Interviewer: The target is the transcriptional regulator MraZ from Alphaproteobacteria: MSSAVFMGNGASALDGKGRFALPISFRSVLNAHSDEPGSMLVRAEPRRKCITLFGSKQVDFFQAKADETAQIALTRGDDFDPDQAAVDFWSTIKSVTIDSGGRFTLPPAFRRLYGITDGVFIVGGGRFAQIWDPERYLAESPTNPLAVEECEMFLEELRSKREGRA

The starting minibinder is: SEEAEALAAFLAMEALIQALVEQFLAQGGGNPELRERIRKLIRQYFDMQFDYFDRFSDDEDERRRRRRRR

Backbone model:
Amino acid sequence: MSSAVFMGNGASALDGKGRFALPISFRSVLNAHSDEPGSMLVRAEPRRKCITLFGSKQVDFFQAKADETAQIALTRGDDFDPDQAAVDFWSTIKSVTIDSGGRFTLPPAFRRLYGITDGVFIVGGGRFAQIWDPERYLAESPTNPLAVEECEMFLEELRSKREGRA
Amino acid sequence: SEEAEALAAFLAMEALIQALVEQFLAQGGGNPELRERIRKLIRQYFDMQFDYFDRFSDDEDERRRRRRRR
């Protein structure tokens, strides 16, 4: 089970404590990508409307890409600040661990920034996945028709559960 | 094991929902009976998630809510 990538899509309801279940196929990928089982890294990307999740073993890949970008920029004579770029990358990352019930807690600040209240829609991106509020995902006019249809149907059911609890 | 069986059931349900959404789109995205079937499966999937977490959670509030729902 060595060539794990985040592929496909999934969803989870959030409970009242902001906890969600990572779809099982995504959980196995995360564990393969992580130094510690049940751990994930989440990143608040300032220019995106979603959270990025990845395992700790992927940090070296992202660091290598950042180093390559810096070298290209410096070779061109671009006005590039590698210290600021490192701050922008690393300061936006938080570690989250699975609880004994198999759930991950999204930090309240991340939920507030990305408008996540009742559930998440999770999109595979190979070395990482994206965590979206379902309504925000659809508002960004995504082009994958399978993901759009899944997200719409998940959102309808999330709304139904919210109304049933009220 | 009971945990392994539960995880296999989650994987099967995730795959089934995705396969039916693919079928829905292949039919042109207008079949209301298939759409309703998929929505019922999604509801069942969410219920499976909460039931699984209640059984394996150390959170006492979650276990109390599970018992009250029964």

Every structure and binding outcome discussed here is a computed prediction, not a measurement.

The first mutant is p.Val21His + p.Arg39Gln. Binder Val21 rests against target Leu146, Glu149 and Glu150, and binder Arg39 forms salt bridges with target Glu156 and Glu157. Would adopting it improve our hit?

Designer: No, it's a predicted setback, so the starting design remains the parent. The mutant has no reliably modelled pose, which leaves no contacts to explain the loss.

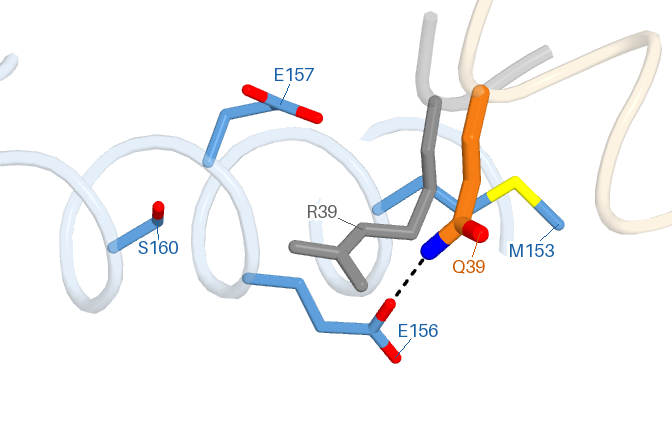
The p.Arg39Gln swap near target Glu156 and Glu157, with the old side chain gray, the new one orange and target residues blue. These views use one predicted model apiece and draw its polar contacts as dashes; the text follows the consensus of the predictions, so the two can differ.

Interviewer: Ser57, on the binder's second helix, hydrogen-bonds to target Arg103. Does p.Ser57Asp hurt or help?

Designer: It helps predicted binding and becomes the parent. Asp57 forms salt bridges with target Arg19 and Arg103, and binder Phe53 and Phe56 gain contact with target Gly101. A negative charge probably suits these arginines better than a neutral hydroxyl does.

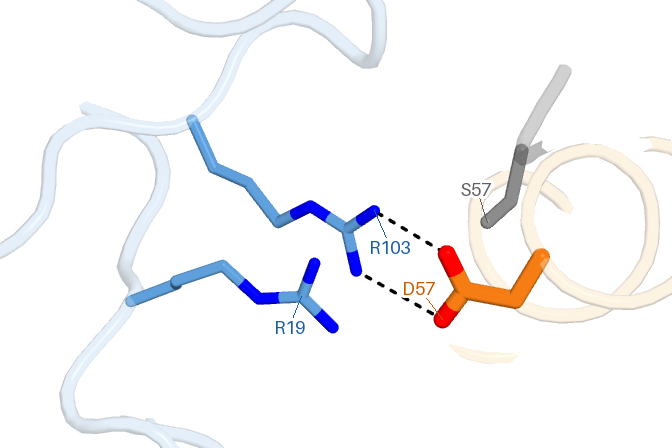
The p.Ser57Asp swap by target Arg19 and Arg103, with the old binder overlaid on the new pose.

Interviewer: Consider p.Phe10Tyr + p.Ile42Gln. Binder Phe10 grazes target Ile24, while binder Ile42 sits against target Met153, Phe154 and Glu157. Does this raise, lower or preserve binding?

Designer: It lowers predicted binding sharply. The pose moves, Tyr10 only brushes target Ala21, and Gln42 finds no lasting partner. A polar amide probably suits that greasy patch poorly, though neither swap is isolated.

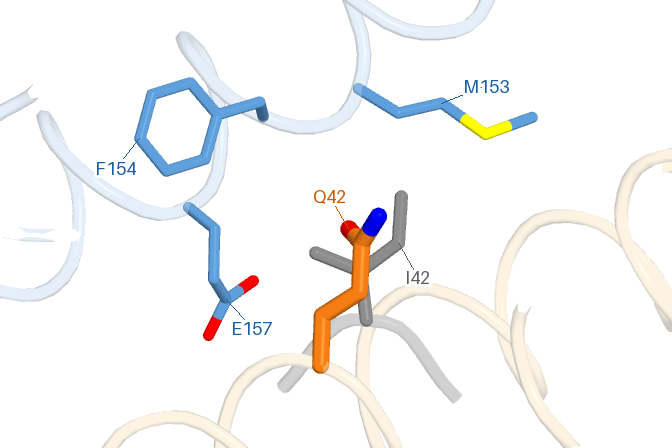
The p.Ile42Gln swap beside target Met153, Phe154 and Glu157.

Interviewer: Binder Leu11 touches target Ile24, and binder Glu60 has no regular target partner. So p.Leu11Ala + p.Glu60Asp: good idea or bad?

Designer: Good idea: predicted affinity rises, and both swaps carry forward. Ala11 still reaches Ile24, Asp60 remains without a partner, and binder Phe53 leaves target Gly101. These contacts don't explain the gain.

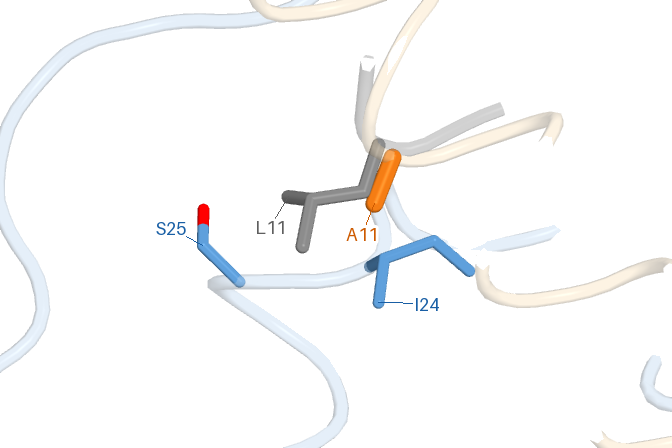
The p.Leu11Ala swap beside target Ile24 and Ser25.

Interviewer: Binder Gln18 hydrogen-bonds to the backbone of target Asn9, and binder Asp57 pairs with target Arg19. How does binding shift, if at all, with p.Gln18Met + p.Asp57Arg?

Designer: It shifts far downward in the prediction. Met18 loses the hydrogen bond and only skims target Asn9 and Glu150. Arg57 pairs with target Asp15 but lies against the positively charged Arg19. Both the repulsion and the missing bond may contribute.

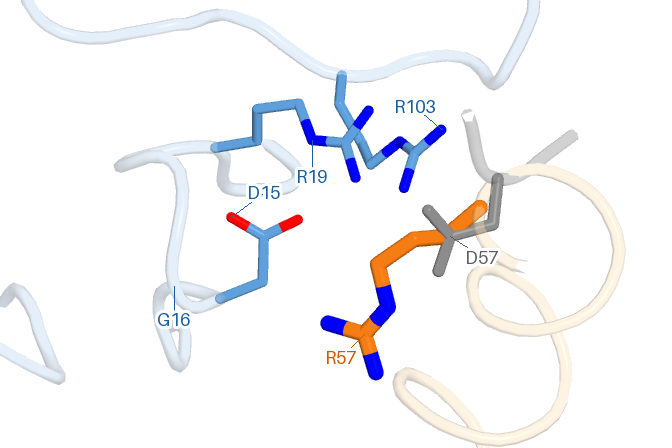
The p.Asp57Arg swap among target Asp15, Arg19 and Arg103.

Interviewer: Binder Phe53 lies against target Ala21 and Arg103. Does p.Phe53Met bind more tightly than the parent?

Designer: No, modelled binding is weaker. Met53 keeps contact with Arg103 and adds a backbone hydrogen bond to it, but leaves Ala21. Methionine may fit this surface less well, although that doesn't show a ring is required.

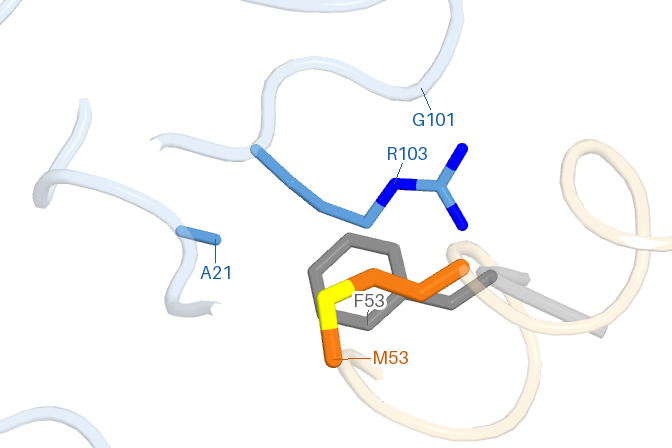
The p.Phe53Met swap near target Ala21, Gly101 and Arg103.

Interviewer: Binder Arg35 and Ile38 both touch target Met153, and Arg35 also pairs with target Glu156. Would replacing the parent with p.Arg35Leu + p.Ile38Trp be an improvement?

Designer: No, a computed setback. Leu35 loses the salt bridge, while Trp38 spreads over target Leu146, Glu149, Glu150 and Met153. The binder shifts, and its Phe24 trades Glu149 and Met153 for Leu146. The bulky indole may displace existing packing, but the lost charge could matter too.

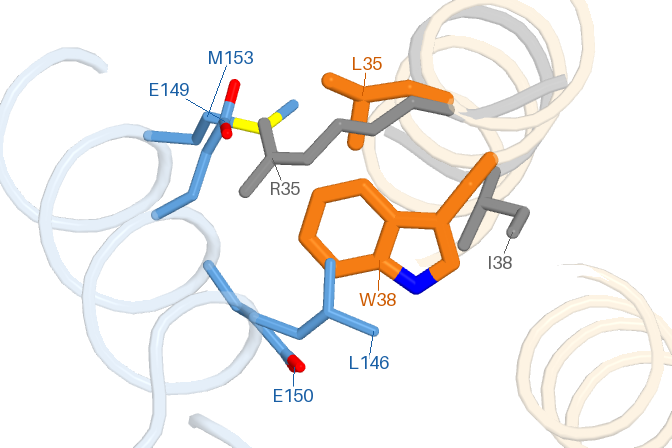
The p.Arg35Leu + p.Ile38Trp swaps near target Leu146, Glu149 and Met153, with the old binder overlaid on the new pose.

Interviewer: Glu14, on the binder's first helix, lies against target Pro23 and Ile24 and hydrogen-bonds to the Ile24 backbone. Say whether p.Glu14Asp hurts or helps.

Designer: It hurts predicted binding badly. Asp14 holds no lasting contact with the target. The charge is unchanged, so the likely problem is reach: aspartate is one methylene shorter.

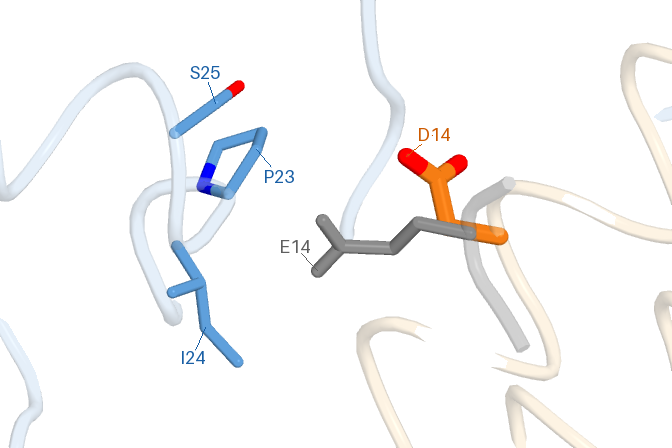
The p.Glu14Asp swap beside target Pro23, Ile24 and Ser25.

Interviewer: Consider p.Arg39Gln + p.Phe46Tyr. Binder Arg39 touches target Met153 and pairs with Glu156 and Glu157, while binder Phe46 nestles against target Ala11, Ser12, Ala13 and Phe154. Is binding raised, lowered or preserved?

Designer: Greatly lowered, by prediction. Gln39 trades the salt bridges for hydrogen bonds to Glu156 and the Met153 backbone. Tyr46 bonds to the backbone of target Ala11 but leaves Ser12 and Ala13. The new hydrogen bonds apparently don't repay the lost charge pairing and packing.

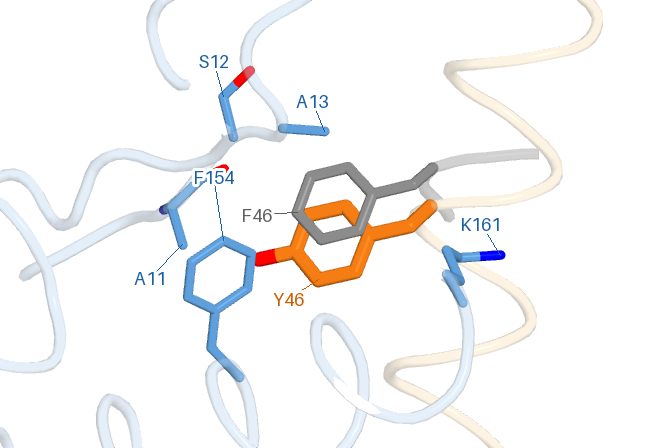
The p.Phe46Tyr swap near target Ala11, Ser12, Ala13 and Phe154.

Interviewer: Binder Phe56 covers target loop residues Ser100 and Gly101. Is p.Phe56Leu a good idea or a bad one?

Designer: A bad one, as predicted binding drops. Leu56 keeps Gly101 but loses Ser100. A broad, flat ring probably covers this loop better than a branched side chain.

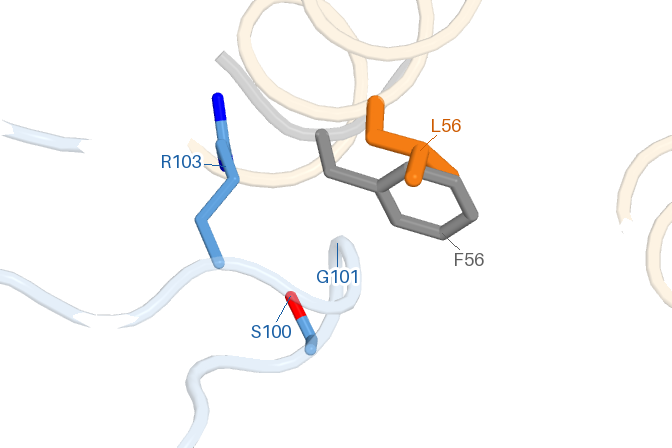
The p.Phe56Leu swap beside target Ser100 and Gly101.

Interviewer: Binder Ile17 just reaches target Glu150, and binder Val21 meets target Leu146. Which way does binding move, if at all, with p.Ile17Lys + p.Val21Tyr?

Designer: Steeply downward in the model. Lys17 forms a salt bridge with Glu150 and Tyr21 still meets Leu146, but binder Glu22 and Leu25 lose target Leu146 and Pro145, respectively. The tyrosine may crowd its neighbours, though its effect can't be separated from the lysine's.

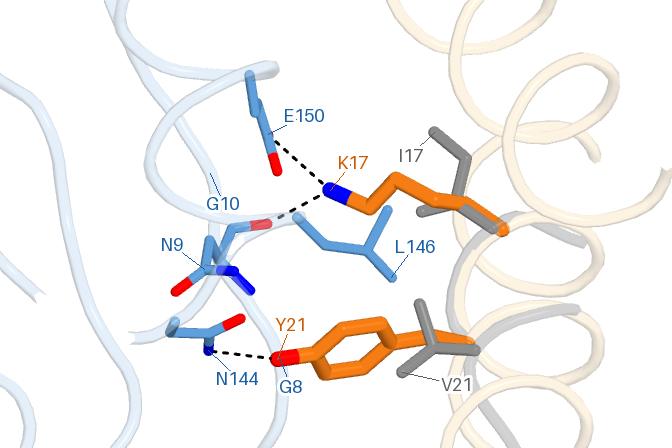
The p.Ile17Lys + p.Val21Tyr swaps near target Leu146 and Glu150, with the old binder overlaid on the new pose.

Interviewer: Binder Leu7 touches target Ile24, and binder Phe56 lies over target Ser100 and Gly101. Does p.Leu7Trp + p.Phe56Ser bind more tightly than the parent?

Designer: No, it's predicted to be much weaker. Trp7 touches Ile24, but binder Phe10 and Glu14 lose their packing there. Ser56 merely brushes target Gly101 and Arg103. Crowding at one site and lost coverage at the other are both plausible causes.

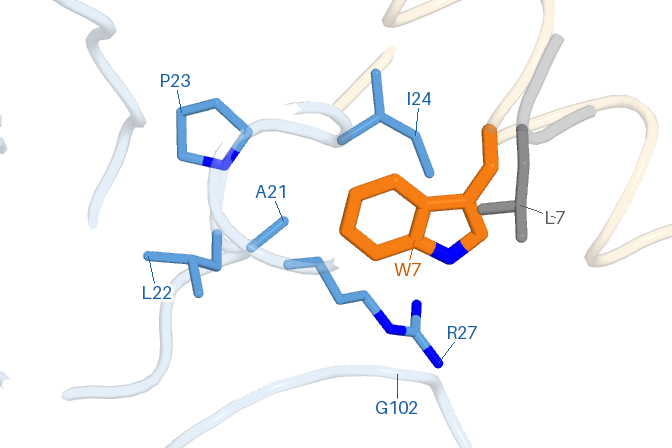
The p.Leu7Trp swap near target Pro23, Ile24 and Arg27.

Interviewer: Binder Leu25 contacts target Pro145, Leu146 and Glu149, and binder Ile38 contacts target Met153. Would p.Leu25Phe + p.Ile38Gln improve on the parent?

Designer: No, it's a large predicted setback. Both positions keep their partners, yet binder Phe24 loses Met153 and binder Arg39 loses target Glu157. Extra bulk at 25 or polarity at 38 may disturb the fit along this target helix.

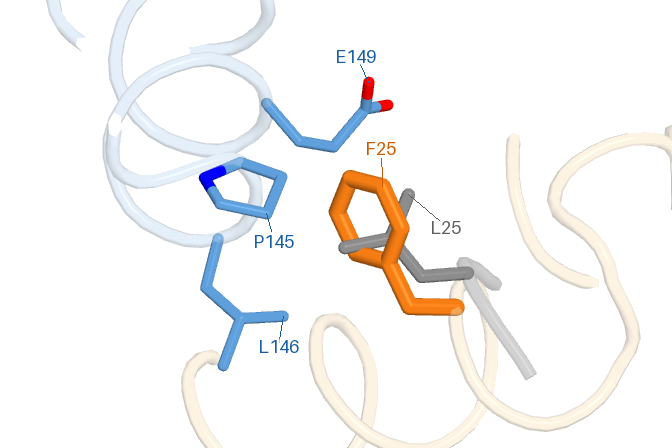
The p.Leu25Phe swap beside target Pro145, Leu146 and Glu149.

Interviewer: Binder Ala9 makes no consistent target contact, while binder Phe53 rests on target Ala21 and Arg103. Does p.Ala9Leu + p.Phe53Gly hurt or help?

Designer: Neither: predicted binding is about the same, and the parent stays. Leu9 finds no partner, and the Gly53 backbone hydrogen-bonds to Arg103. Binder Glu3 and Arg35 gain salt bridges to target Arg27 and Glu149, respectively. Either the ring is dispensable or other changes offset its loss, so size alone doesn't explain the methionine result.

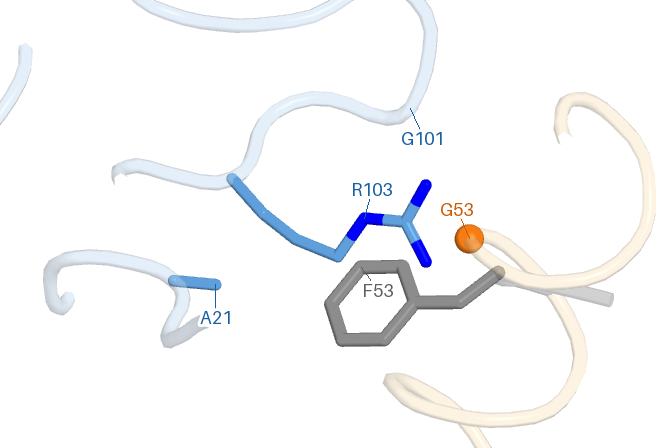
The p.Phe53Gly swap near target Ala21, Gly101 and Arg103.

Interviewer: Consider p.Arg35Asn + p.Phe46Leu. Binder Arg35 engages target Met153 and Glu156, and binder Phe46 spans target Ala11 to Ala13 and Phe154. Does it raise, lower or preserve binding?

Designer: It lowers computed binding substantially. Asn35 loses the salt bridge and hardly reaches Met153. Leu46 touches target Phe154 and Glu157 but leaves the strand carrying Ala11 to Ala13. Either loss could be responsible.

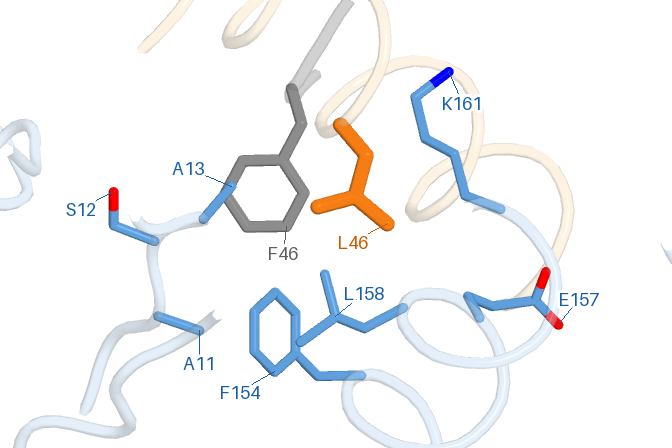
The p.Phe46Leu swap near target Ala11, Ala13, Phe154 and Glu157.

Interviewer: Binder Arg39 pairs with target Glu156 and Glu157, and binder Phe56 covers target Ser100 and Gly101. What about p.Arg39Gln + p.Phe56His: good idea or bad?

Designer: Bad idea, with a steep drop in expected binding. Gln39 touches target Met153 and hydrogen-bonds to Glu156, without salt bridges. His56 trades packing for a backbone-to-backbone hydrogen bond with Gly101. Gln39 recurs in losing mutants, suggesting that the charge matters, but it never appears alone.

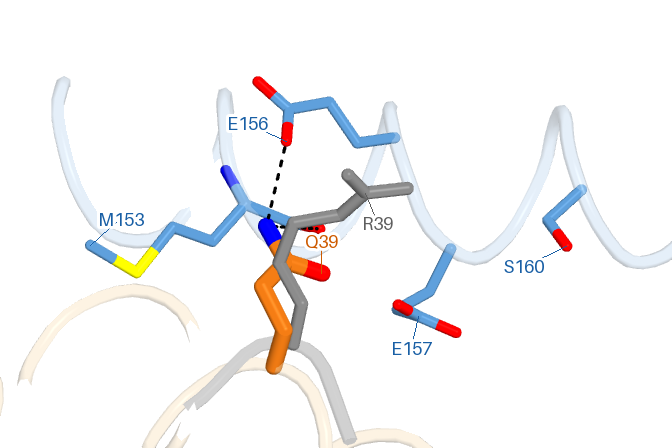
The p.Arg39Gln swap beside target Met153, Glu156 and Glu157.

Interviewer: Binder Phe24 touches target Glu149 and Met153, and binder Leu25 touches target Pro145, Leu146 and Glu149. Can you tell me how binding shifts, if at all, with p.Phe24Tyr + p.Leu25Val?

Designer: It shifts upward in the prediction, making this the parent. Both positions keep their partners, and binder Asp57 now sits near the like-charged target Asp15. The contacts don't explain the gain. Compact valine may fit better, or the tyrosine hydroxyl may suit the polar surroundings.

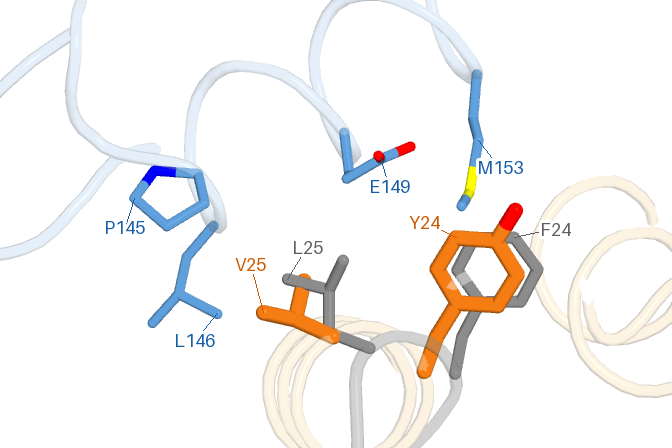
The p.Phe24Tyr + p.Leu25Val swaps beside target Pro145, Leu146, Glu149 and Met153.

Interviewer: Binder Phe46 still spans target Ala11 to Ala13 and Phe154, and binder Phe53 meets target Ala21 and Arg103. Does p.Phe46Leu + p.Phe53Gln bind more tightly than this parent?

Designer: No, predicted binding is weaker. Leu46 retains only Phe154, and Gln53 only Arg103. Leucine again seems too small to span the target's strand and helix, though the glutamine may share the blame.

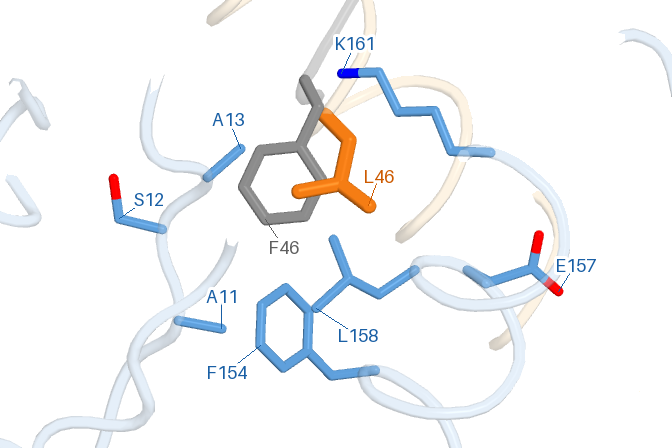
The p.Phe46Leu swap near target Ala11, Ser12, Ala13 and Phe154.

Interviewer: Which design comes out best overall?

Designer: The one carrying p.Leu11Ala + p.Phe24Tyr + p.Leu25Val + p.Ser57Asp + p.Glu60Asp. Its predicted binding is far better than the starting design's, and its interface is confidently modelled. The sequence is: SEEAEALAAFAAMEALIQALVEQYVAQGGGNPELRERIRKLIRQYFDMQFDYFDRFDDDDDERRRRRRRR

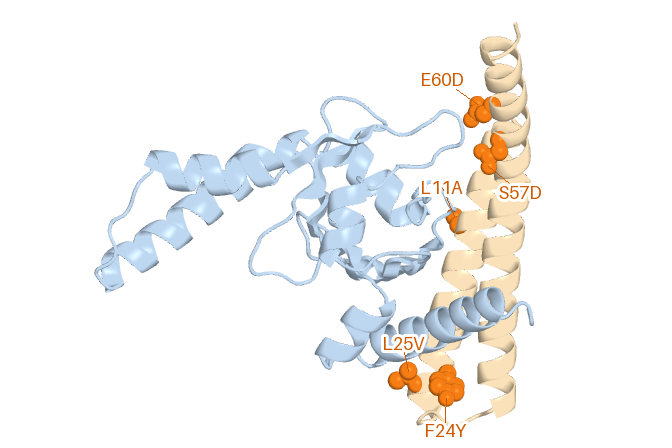
The final complex, with the target pale blue, the binder pale orange and side chains that differ from the start as orange spheres.

Interviewer: What does this target want from a binder?

Designer: The clearest lessons come from single swaps. The predictions favor aspartate at binder position 57, facing target Arg19 and Arg103; glutamate at 14, long enough to reach the backbone of target Ile24; and phenylalanine at 56, over target Ser100 and Gly101. Position 53 is ambiguous: phenylalanine beats methionine, yet glycine is tolerated in a paired mutant.

Paired swaps give less certain guidance. Along the target helix running from Pro145, the predictions favor compact hydrophobic side chains at binder positions 21, 25, 38 and 42, with tyrosine at 24 accompanying valine at 25. They also favor arginines at 35 and 39 for that helix's glutamates, and phenylalanine at 46 to link it with the nearby strand. They argue against shortening 14, adding bulk at 7, 21, 25 or 38, putting polar groups at 38 or 42, or placing a positive charge at 57.